The binder covered a mostly helical surface of a STAS domain-containing protein from Jatrophihabitans, where exposed leucines and alanines lay among arginines and other polar side chains. Every structure and outcome described here came from computation, with none measured in the laboratory.

Target sequence: MAASAPHEHRPAEAVPFVGVEVATLSADHLRASLRVTGTVLPSSAPMLTSVLRTHLASGRRYLRVDLAAASVTDPEVIQTLVAARRSVSALGGMLVFDNAGPRVVDAIRRATLYVRADQLTSAS

Starting antibody Fv: VH: EVQLVESGGGLVQPGGSLRLSCAASGFTLSNYLIHWVRQAPGKGLEWVASISTIGGNTYYADSVKGRFTISADTSKNTAYLQMNSLRAEDTAVYYCAREPLLNLGGEFDYWGQGTLVTVSS VL: DIQMTQSPSSLSASVGDRVTITCRASQSIGKFLAWYQQKPGKAPKLLIYSASTLQSGVPSRFSGSRSGTDFTLTISSLQPEDFATYYCQQYVLDDVATFGQGTKVEIK

In silico complex, binder last:
Amino acid sequence: MAASAPHEHRPAEAVPFVGVEVATLSADHLRASLRVTGTVLPSSAPMLTSVLRTHLASGRRYLRVDLAAASVTDPEVIQTLVAARRSVSALGGMLVFDNAGPRVVDAIRRATLYVRADQLTSAS
Amino acid sequence: EVQLVESGGGLVQPGGSLRLSCAASGFTLSNYLIHWVRQAPGKGLEWVASISTIGGNTYYADSVKGRFTISADTSKNTAYLQMNSLRAEDTAVYYCAREPLLNLGGEFDYWGQGTLVTVSS
Amino acid sequence: DIQMTQSPSSLSASVGDRVTITCRASQSIGKFLAWYQQKPGKAPKLLIYSASTLQSGVPSRFSGSRSGTDFTLTISSLQPEDFATYYCQQYVLDDVATFGQGTKVEIK
């Protein structure tokens, strides 16, 4: 279900409705696999980036994100994913989006044209 | 405390070379992108080059490609900008700045004080 | 490439005035915009990132907002130490980081 009204889930700040779920499927000291479920919008993209930041803070550098159960078409969300991939690559790691739709794939391809080729040889 | 200190600026003739240093303290380079940004007298900020030490990523503005080389030495916690074939339009204060990579944000949260490069005949 | 058009180029204001500076991106950059303050002879200082998030230690009279590709820095009550040049910067892609040309805020 995409959208619902905000409801009372009261941490330190007002919590907007989030129709997105991000689950860690597996993790070890260096790698994590995640799954995203739902339609990712600019308001819910922080759910994903927060989980990514937590794994990076734990020292993980090889992150896989399965988008098979997600919808990622909003240009601002896609820009967020591309920026995250850039930062993980700059950390010496790799961020891969499995089952990504054509807009995400195209955006990564365009960004890759501006990155040195040797940065891509550790893919897969 | 976080500090970035640039050095190596000076007066050089057109066609000459200089190497700038950006010494970091209070953090290690490995979790940051290091940027060089320049500011010509009375002008705005212009990004020049960036490096990540572990990823090995380097990026250059079109105006300096082929002439400038960015590098880093993690054992000295220092980034460098080798500037060759200098031109009058390269005259500027050169700042280094850091971008925290773990935040996935991209902003430059700390800057050095800058070093002046003057390219004059 | 993404162009950042900043306006005005300069303005004159008095202590206590509300000051508004605008930055327009040539295409969508989401919230990936930062504001910097630079005083004469000094390095730029980060004020705001992610369009509206205040950097630690920055006074609350500074605020940022976004409407589409238009971004605004507001100083609600100008103080003597706020006379400076302000730059916006986009950082959305692997592209070259791009700064606006700057807005100089001067004493009226």
């Amino acid at each position: 279900m995409a959208a619902s009204a905000p409801h009372e889930h009261r941490p330190a700040e007002a919590v907007p409705f989030v129709g997105v779920e991000v689950a860690t499927l597996s993790a070890d000291h260096l790698r994590a696999s995640l799954r995203v479920t739902g339609t990712v919008l600019p308001s819910s993209a922080p759910m994903l980036t927060s989980v990514l930041r937590t794994h990076l803070a734990s020292g993980r550098r090889y992150l896989r994100v399965d988008l098979a159960a997600a919808s990622v078409t909003d240009p601002e969300v896609i820009q967020t994913l591309v920026a995250a991939r850039r930062s993980v690559s700059a950390l010496g790691g790799m961020l891969v989006f499995d089952n990504a739709g054509p807009r995400v794939v195209d955006a990564i391809r365009r960004a890759t044209l501006y990155v040195r080729a040797d940065q891509l040889t550790s893919a897969s | 405390e976080v500090q970035l200190v640039e050095s190596g600026g000076g007066l050089v003739q057109p066609g000459g070379s200089l190497r700038l240093s950006c010494a970091a303290s209070g953090f290690t380079l490995s979790n940051y992108l290091i940027h060089w940004v320049r500011q010509a007298p009375g002008k705005g900020l212009e990004w020049v080059a960036s490096i990540s030490t572990i990823g090995g990523n380097t990026y250059y503005a079109d105006s300096v490609k082929g002439r400038f080389t960015i590098s880093a030495d993690t054992s000295k916690n220092t980034a460098y900008l080798q500037m060759n074939s200098l031109r009058a339009e390269d005259t500027a204060v050169y700042y280094c700045a850091r971008e925290p990579l773990l935040n996935l944000g991209g902003e430059f949260d700390y800057w050095g004080q800058g070093t002046l490069v003057t390219v004059s005949s | 490439d993404i162009q950042m058009t900043q306006s005005p180029s300069s303005l004159s204001a008095s202590v206590g005035d509300r000051v508004t500076i605008t930055c327009r991106a040539s295409q969508s950059i989401g919230k990936f915009l930062a504001w910097y303050q630079q005083k004469p002879g000094k390095a730029p200082k980060l004020l705001i990132y992610s369009a509206s998030t205040l950097q630690s230690g920055v006074p609350s009279r500074f605020s940022g907002s976004r409407s589409g590709t238009d971004f605004t820095l507001t100083i609600s009550s100008l103080q003597p130490e706020d006379f400076a040049t302000y730059y916006c910067q986009q950082y959305v892609l692997d592209d070259v980081a791009t700064f606006g040309q700057g807005t100089k805020v001067e004493i009226k």

Numbering runs sequentially along each chain. H: and L: mark the binder's heavy and light chains, and residues without a prefix belong to the target. In the starting model, CDR-H3 lay against L56, A84, S87, A90 and L91, CDR-H2 met A90, and the light chain covered E76, Q79 and T80. Each mutant was compared with its parent sequence, the best design up to that point.

## Mutant 1

H:S30L, H:L101T and L:G30D together underperformed the parent sequence in silico by a wide margin. H:L101 in CDR-H3 had rested on S87, A90 and L91, while the two CDR1 residues made only glancing contacts. The mutant could not be placed reliably. Threonine may have been too short and polar for that patch, although an aspartate near E76 could also have hurt.

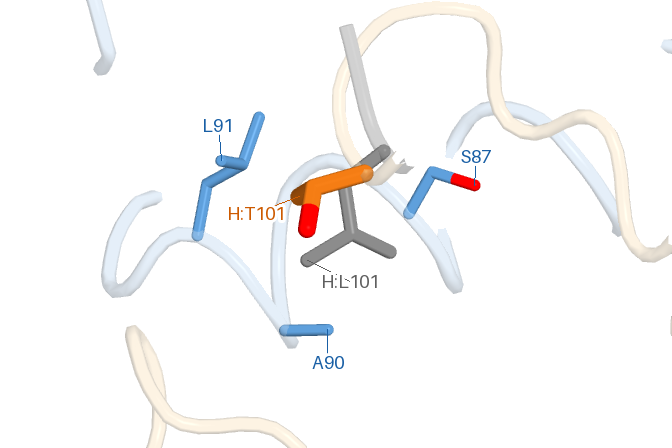
H:L101T overlaid on the parent pose beside S87, A90 and L91, with the old side chain gray, the new one orange and target residues blue. Here and below, any dashes link polar atoms that lie close in one sampled model; the discussion ignores those that don't recur across predictions.

## Mutant 2

The combination of H:N31M, H:L104N and L:V92H also underperformed badly in silico. H:L104 had lain against R53, L56 and A84, L:V92 against Q79, and H:N31 had grazed R61 and L91. No dependable pose emerged. Putting an amide on the greasy surface around L56 was a plausible cause, but it was not tested alone.

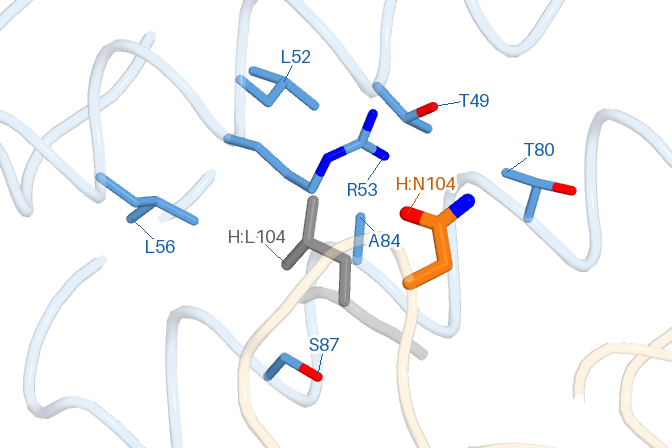
H:L104N overlaid on the parent pose near R53, L56 and A84.

## Mutant 3

With H:L33F, H:N103P and L:L93Y, the design fell far below its parent in silico. All three original residues touched the target only lightly: H:L33 at R86 and A90, H:N103 at R53, and L:L93 at Q79, V82 and R86. Those contacts did not explain the loss of a credible pose. The rings may have crowded the interface, or proline may have bent CDR-H3.

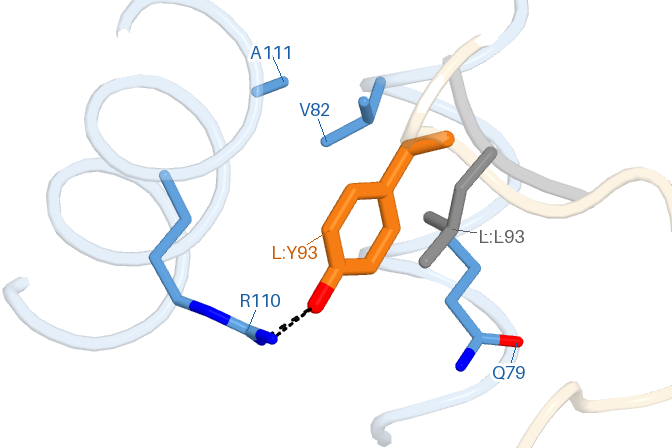
L:L93Y with Q79, V82, R110 and A111.

## Mutant 4

A mutant carrying H:N57E, H:L101I and L:F32N heavily underperformed in silico. Its placement was uncertain, and the mutations had altered a hydrogen bond from H:N57 to Q119, the packing of H:L101 around A90, and that of L:F32 on Q79 and T80. Isoleucine keeps leucine's hydrophobicity but branches closer to the backbone, so shape may have mattered, as may the missing aromatic ring.

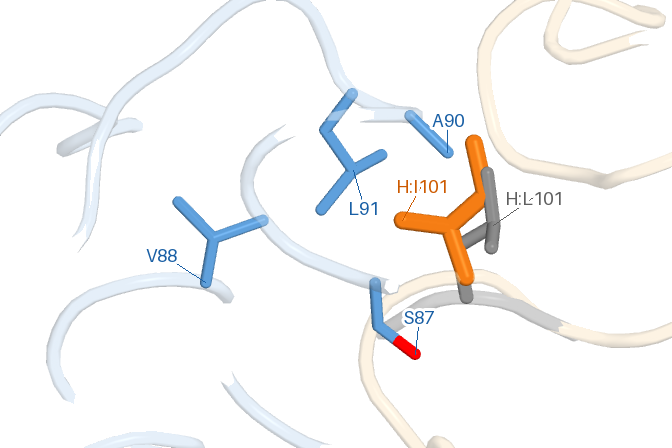
H:L101I overlaid on the parent pose beside S87, V88, A90 and L91.

## Mutant 5

H:T53P, H:N103R and L:L93N outperformed the parent in silico, and this mutant became the new parent sequence. L:N93 in CDR-L3 settled against V82, which the leucine had only brushed. Position H:53 still made no lasting contact, and H:103 still skimmed R53. Elsewhere, H:N31 gained a hydrogen bond to R61 while H:I54 lost its packing on L91. Proline may have steadied CDR-H2, but the credit belonged to the set.

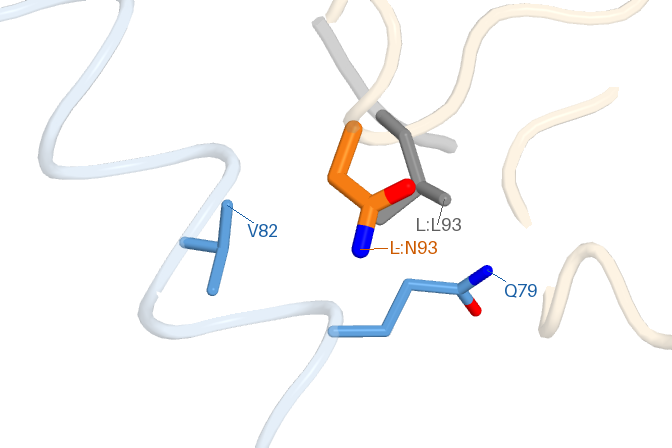
L:L93N beside Q79 and V82.

## Mutant 6

Combining the reversion H:R103N with L:K31Y and L:V96P gave a mutant that underperformed in silico. The light contacts of H:103 with R53 and L:31 with E76 persisted, but L:P96 lost the valine's slight touch on Y114. H:L104 picked up T49, and the bond between H:N31 and R61 disappeared. That distant loss suggested a small shift of the whole binder.

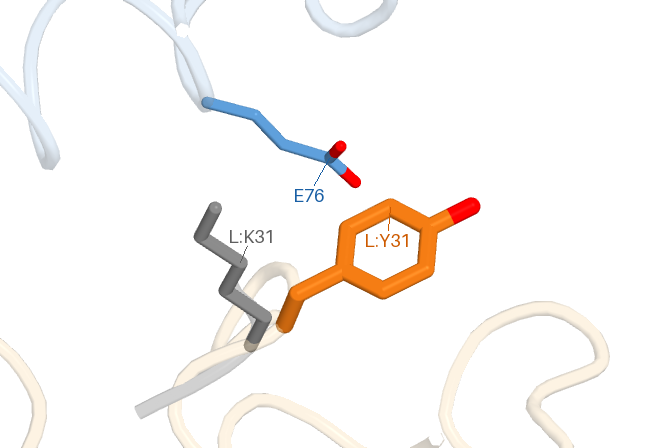
L:K31Y next to E76.

## Mutant 7

In silico, H:S52E, H:N57V and L:D95E underperformed sharply, leaving no trustworthy pose. H:S52 in CDR-H2 had sat against A90 and hydrogen-bonded to its backbone, L:D95 had formed a salt bridge with R86, and H:N57 had only grazed S89 and Q119. Glutamate was probably too large for the space beside A90, and the longer acid at L:95 may have misaligned the bridge.

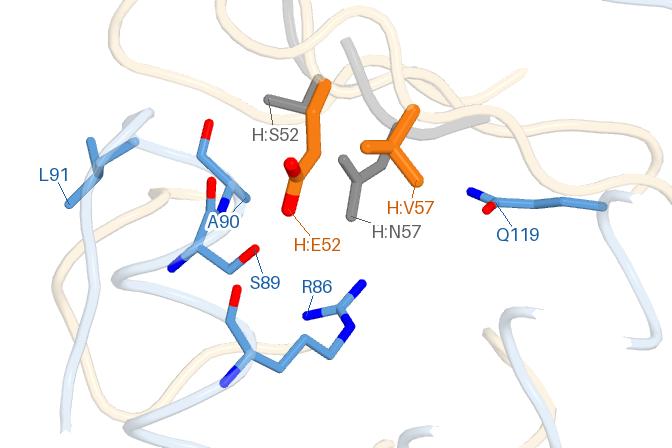
H:S52E and H:N57V overlaid on the parent pose near S89, A90 and Q119.

## Mutant 8

The mutations H:E99Q, H:L102N and L:Y91Q produced another large drop in silico. H:E99 had paired with R86, H:L102 had packed between L56 and L91, and L:Y91 had no stable target contact. The model found no convincing arrangement. Asparagine is a poor partner for two leucines, which offered one explanation, though the lost charge or tyrosine could have contributed.

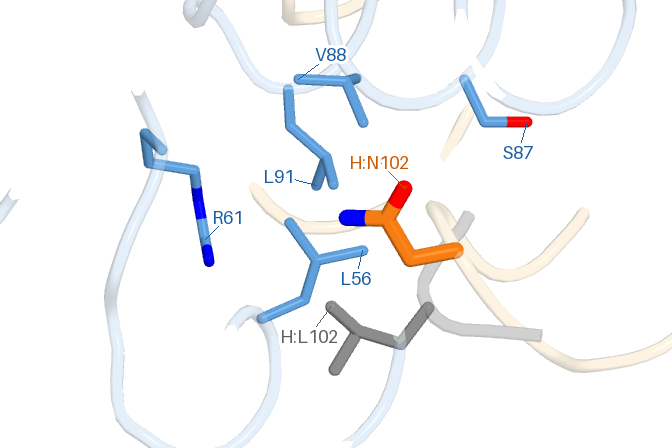
H:L102N overlaid on the parent pose near L56, R61 and L91.

## Mutant 9

H:N57L, H:P100N and L:K31Y yielded a design that outperformed its parent in silico, and all three were carried forward. H:L57 packed on A90, where the asparagine had merely brushed S89 and Q119, while H:L33 gave up its own packing on A90. Position H:100 stayed clear of the target and L:31 still grazed E76. Leucine against alanine's methyl group was the likeliest benefit. L:K31Y had also appeared in mutant 6, so its own effect remained unclear.

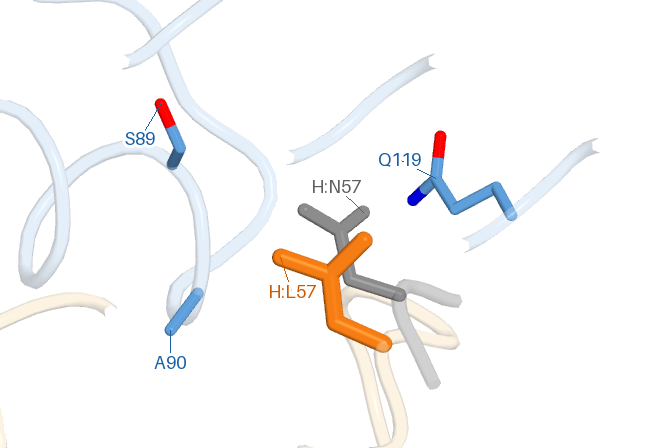
H:N57L among S89, A90 and Q119.

## Mutant 10

Introducing H:G55Q, H:L101Y and H:R103L made the design underperform severely in silico. H:G55 had shared a backbone hydrogen bond with A90, H:L101 had covered S87, A90 and L91, and H:R103 had sat near the like-charged R53. No reliable pose survived. Any relief of repulsion may have been outweighed by added bulk at the two positions flanking A90.

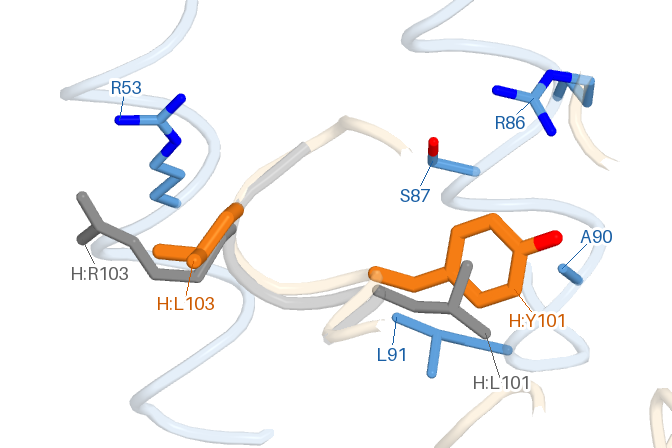
H:L101Y and H:R103L with R53, S87, A90 and L91.

## Mutant 11

H:L101M, H:L102S and L:N93S ranked far beneath the parent in silico. The two leucines had jointly covered L56, S87, A90 and L91, and L:N93 had leaned on R86 in this parent. The mutant's position was unresolved. Methionine is hydrophobic but more flexible, and the serines probably left gaps.

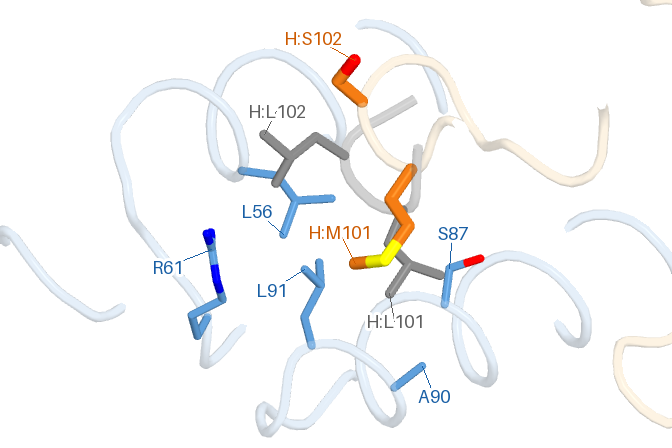
H:L101M and H:L102S overlaid on the parent pose near L56, S87, A90 and L91.

## Mutant 12

The set H:L101S, H:L102F and L:D94N greatly underperformed in silico. It replaced the same leucine pair around L91 and neutralized an aspartate that only skimmed R86, and again no pose could be trusted. A larger ring at H:102 apparently could not make up for a small polar residue at H:101, and may itself have fitted poorly.

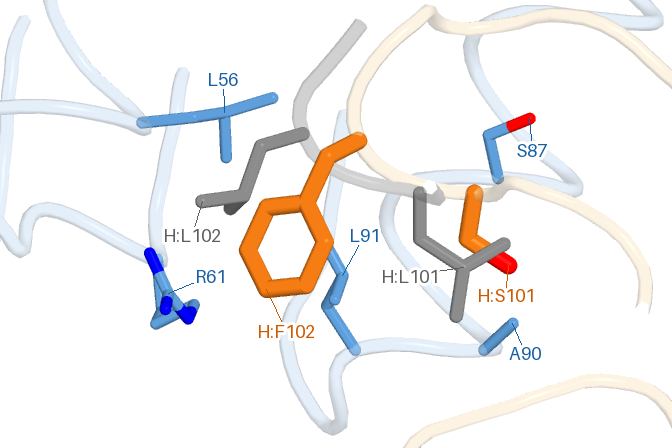
H:L101S and H:L102F with L56, S87, A90 and L91.

## Mutant 13

With H:T58S, H:L102I and L:V92P, the mutant underperformed in silico. H:I102 kept the packing on L56 and L91 and added A57. L:P92 packed on R86, whereas the valine had brushed Q79, and the faint contact of H:58 moved from D118 to V115. The contacts gave no clear reason for the decline, though proline may have strained CDR-L3.

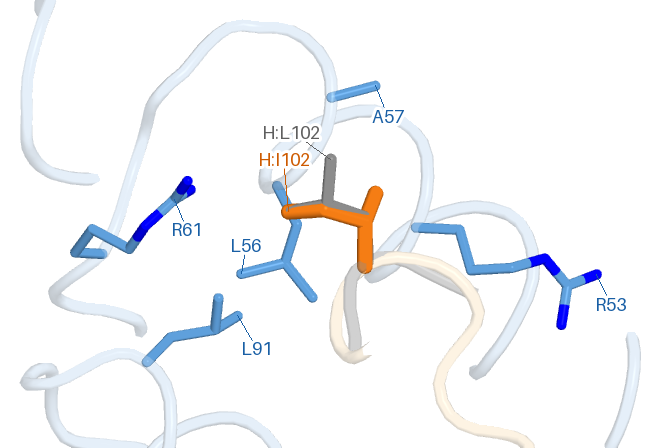
H:L102I beside L56, A57 and L91.

## Mutant 14

H:S30N, H:E99T and L:D94L outperformed in silico and were adopted into the parent sequence. L:L94 packed on R86 and S87, where the aspartate had scarcely reached R86. Arginine's aliphatic stem can accommodate a leucine, which may have helped. H:30 still grazed L91, and H:T99 made no steady contact. H:E99 had by then only brushed S87, so no salt bridge was sacrificed.

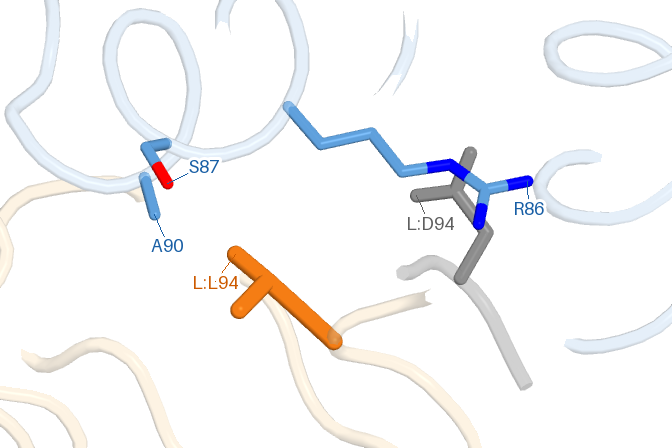
L:D94L beside R86, S87 and A90, with the old binder overlaid on the new pose.

## Mutant 15

H:S52A, H:I54V and the reversion L:L94D roughly matched the parent in silico and were not kept. H:A52 still packed on A90 but lost the hydrogen bond, H:V54 packed on L91 more closely than the isoleucine had, and L:D94 returned to skimming R86. Gains and losses may have cancelled, so neither the serine hydroxyl nor L:L94 appeared indispensable.

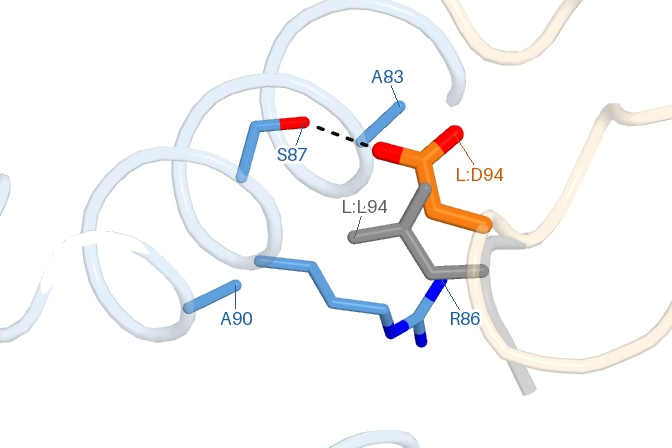
L:L94D with A83, R86, S87 and A90.

## The resulting design

Mutant 14 was the best overall and far outperformed the starting design in silico, with a confidently predicted interface. It carried H:S30N, H:T53P, H:N57L, H:E99T, H:P100N, H:N103R, L:K31Y, L:L93N and L:D94L.

Final sequence: VH: EVQLVESGGGLVQPGGSLRLSCAASGFTLNNYLIHWVRQAPGKGLEWVASISPIGGLTYYADSVKGRFTISADTSKNTAYLQMNSLRAEDTAVYYCARTNLLRLGGEFDYWGQGTLVTVSS VL: DIQMTQSPSSLSASVGDRVTITCRASQSIGYFLAWYQQKPGKAPKLLIYSASTLQSGVPSRFSGSRSGTDFTLTISSLQPEDFATYYCQQYVNLDVATFGQGTKVEIK

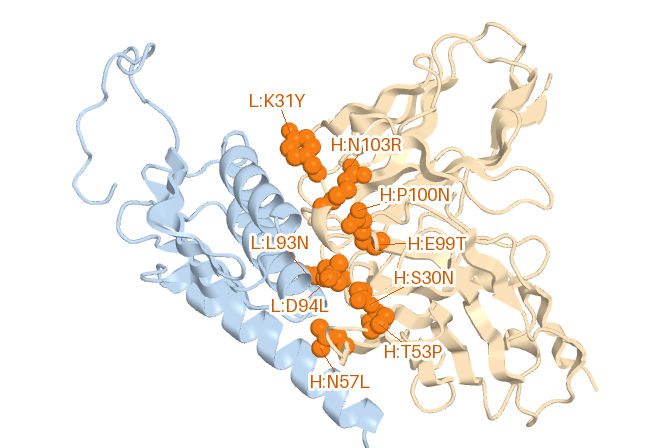
The final complex, with the target pale blue, the binder pale orange and side chains that differ from the start as orange spheres.

## What the target wanted

The predictions favored leucines at H:101, H:102 and H:104, covering the patch formed by L52, L56, A84, A90 and L91. Every mutant that changed one underperformed, although other mutations always came along. Around A90, the models preferred a small residue at H:52, glycine at H:55 and leucine at H:57.

The favored design surrounded R86 with a hydrogen bond from L:N93, packing from L:L94 and a salt bridge from L:D95. L:F32 covered T80 and A83, L:V92 packed on Q79, and the CDR-L1 backbone hydrogen-bonded to Q79. At the rim, H:N31 bonded to R61, while the framework residues L:R66 and H:K65 paired with E76 and D118.

The predictions argued against polar or aromatic replacements for the CDR-H3 leucines and against large side chains at H:52 or H:55. The improvements all came in mutants that changed lightly engaged or noncontacting positions and left the hydrophobic core intact.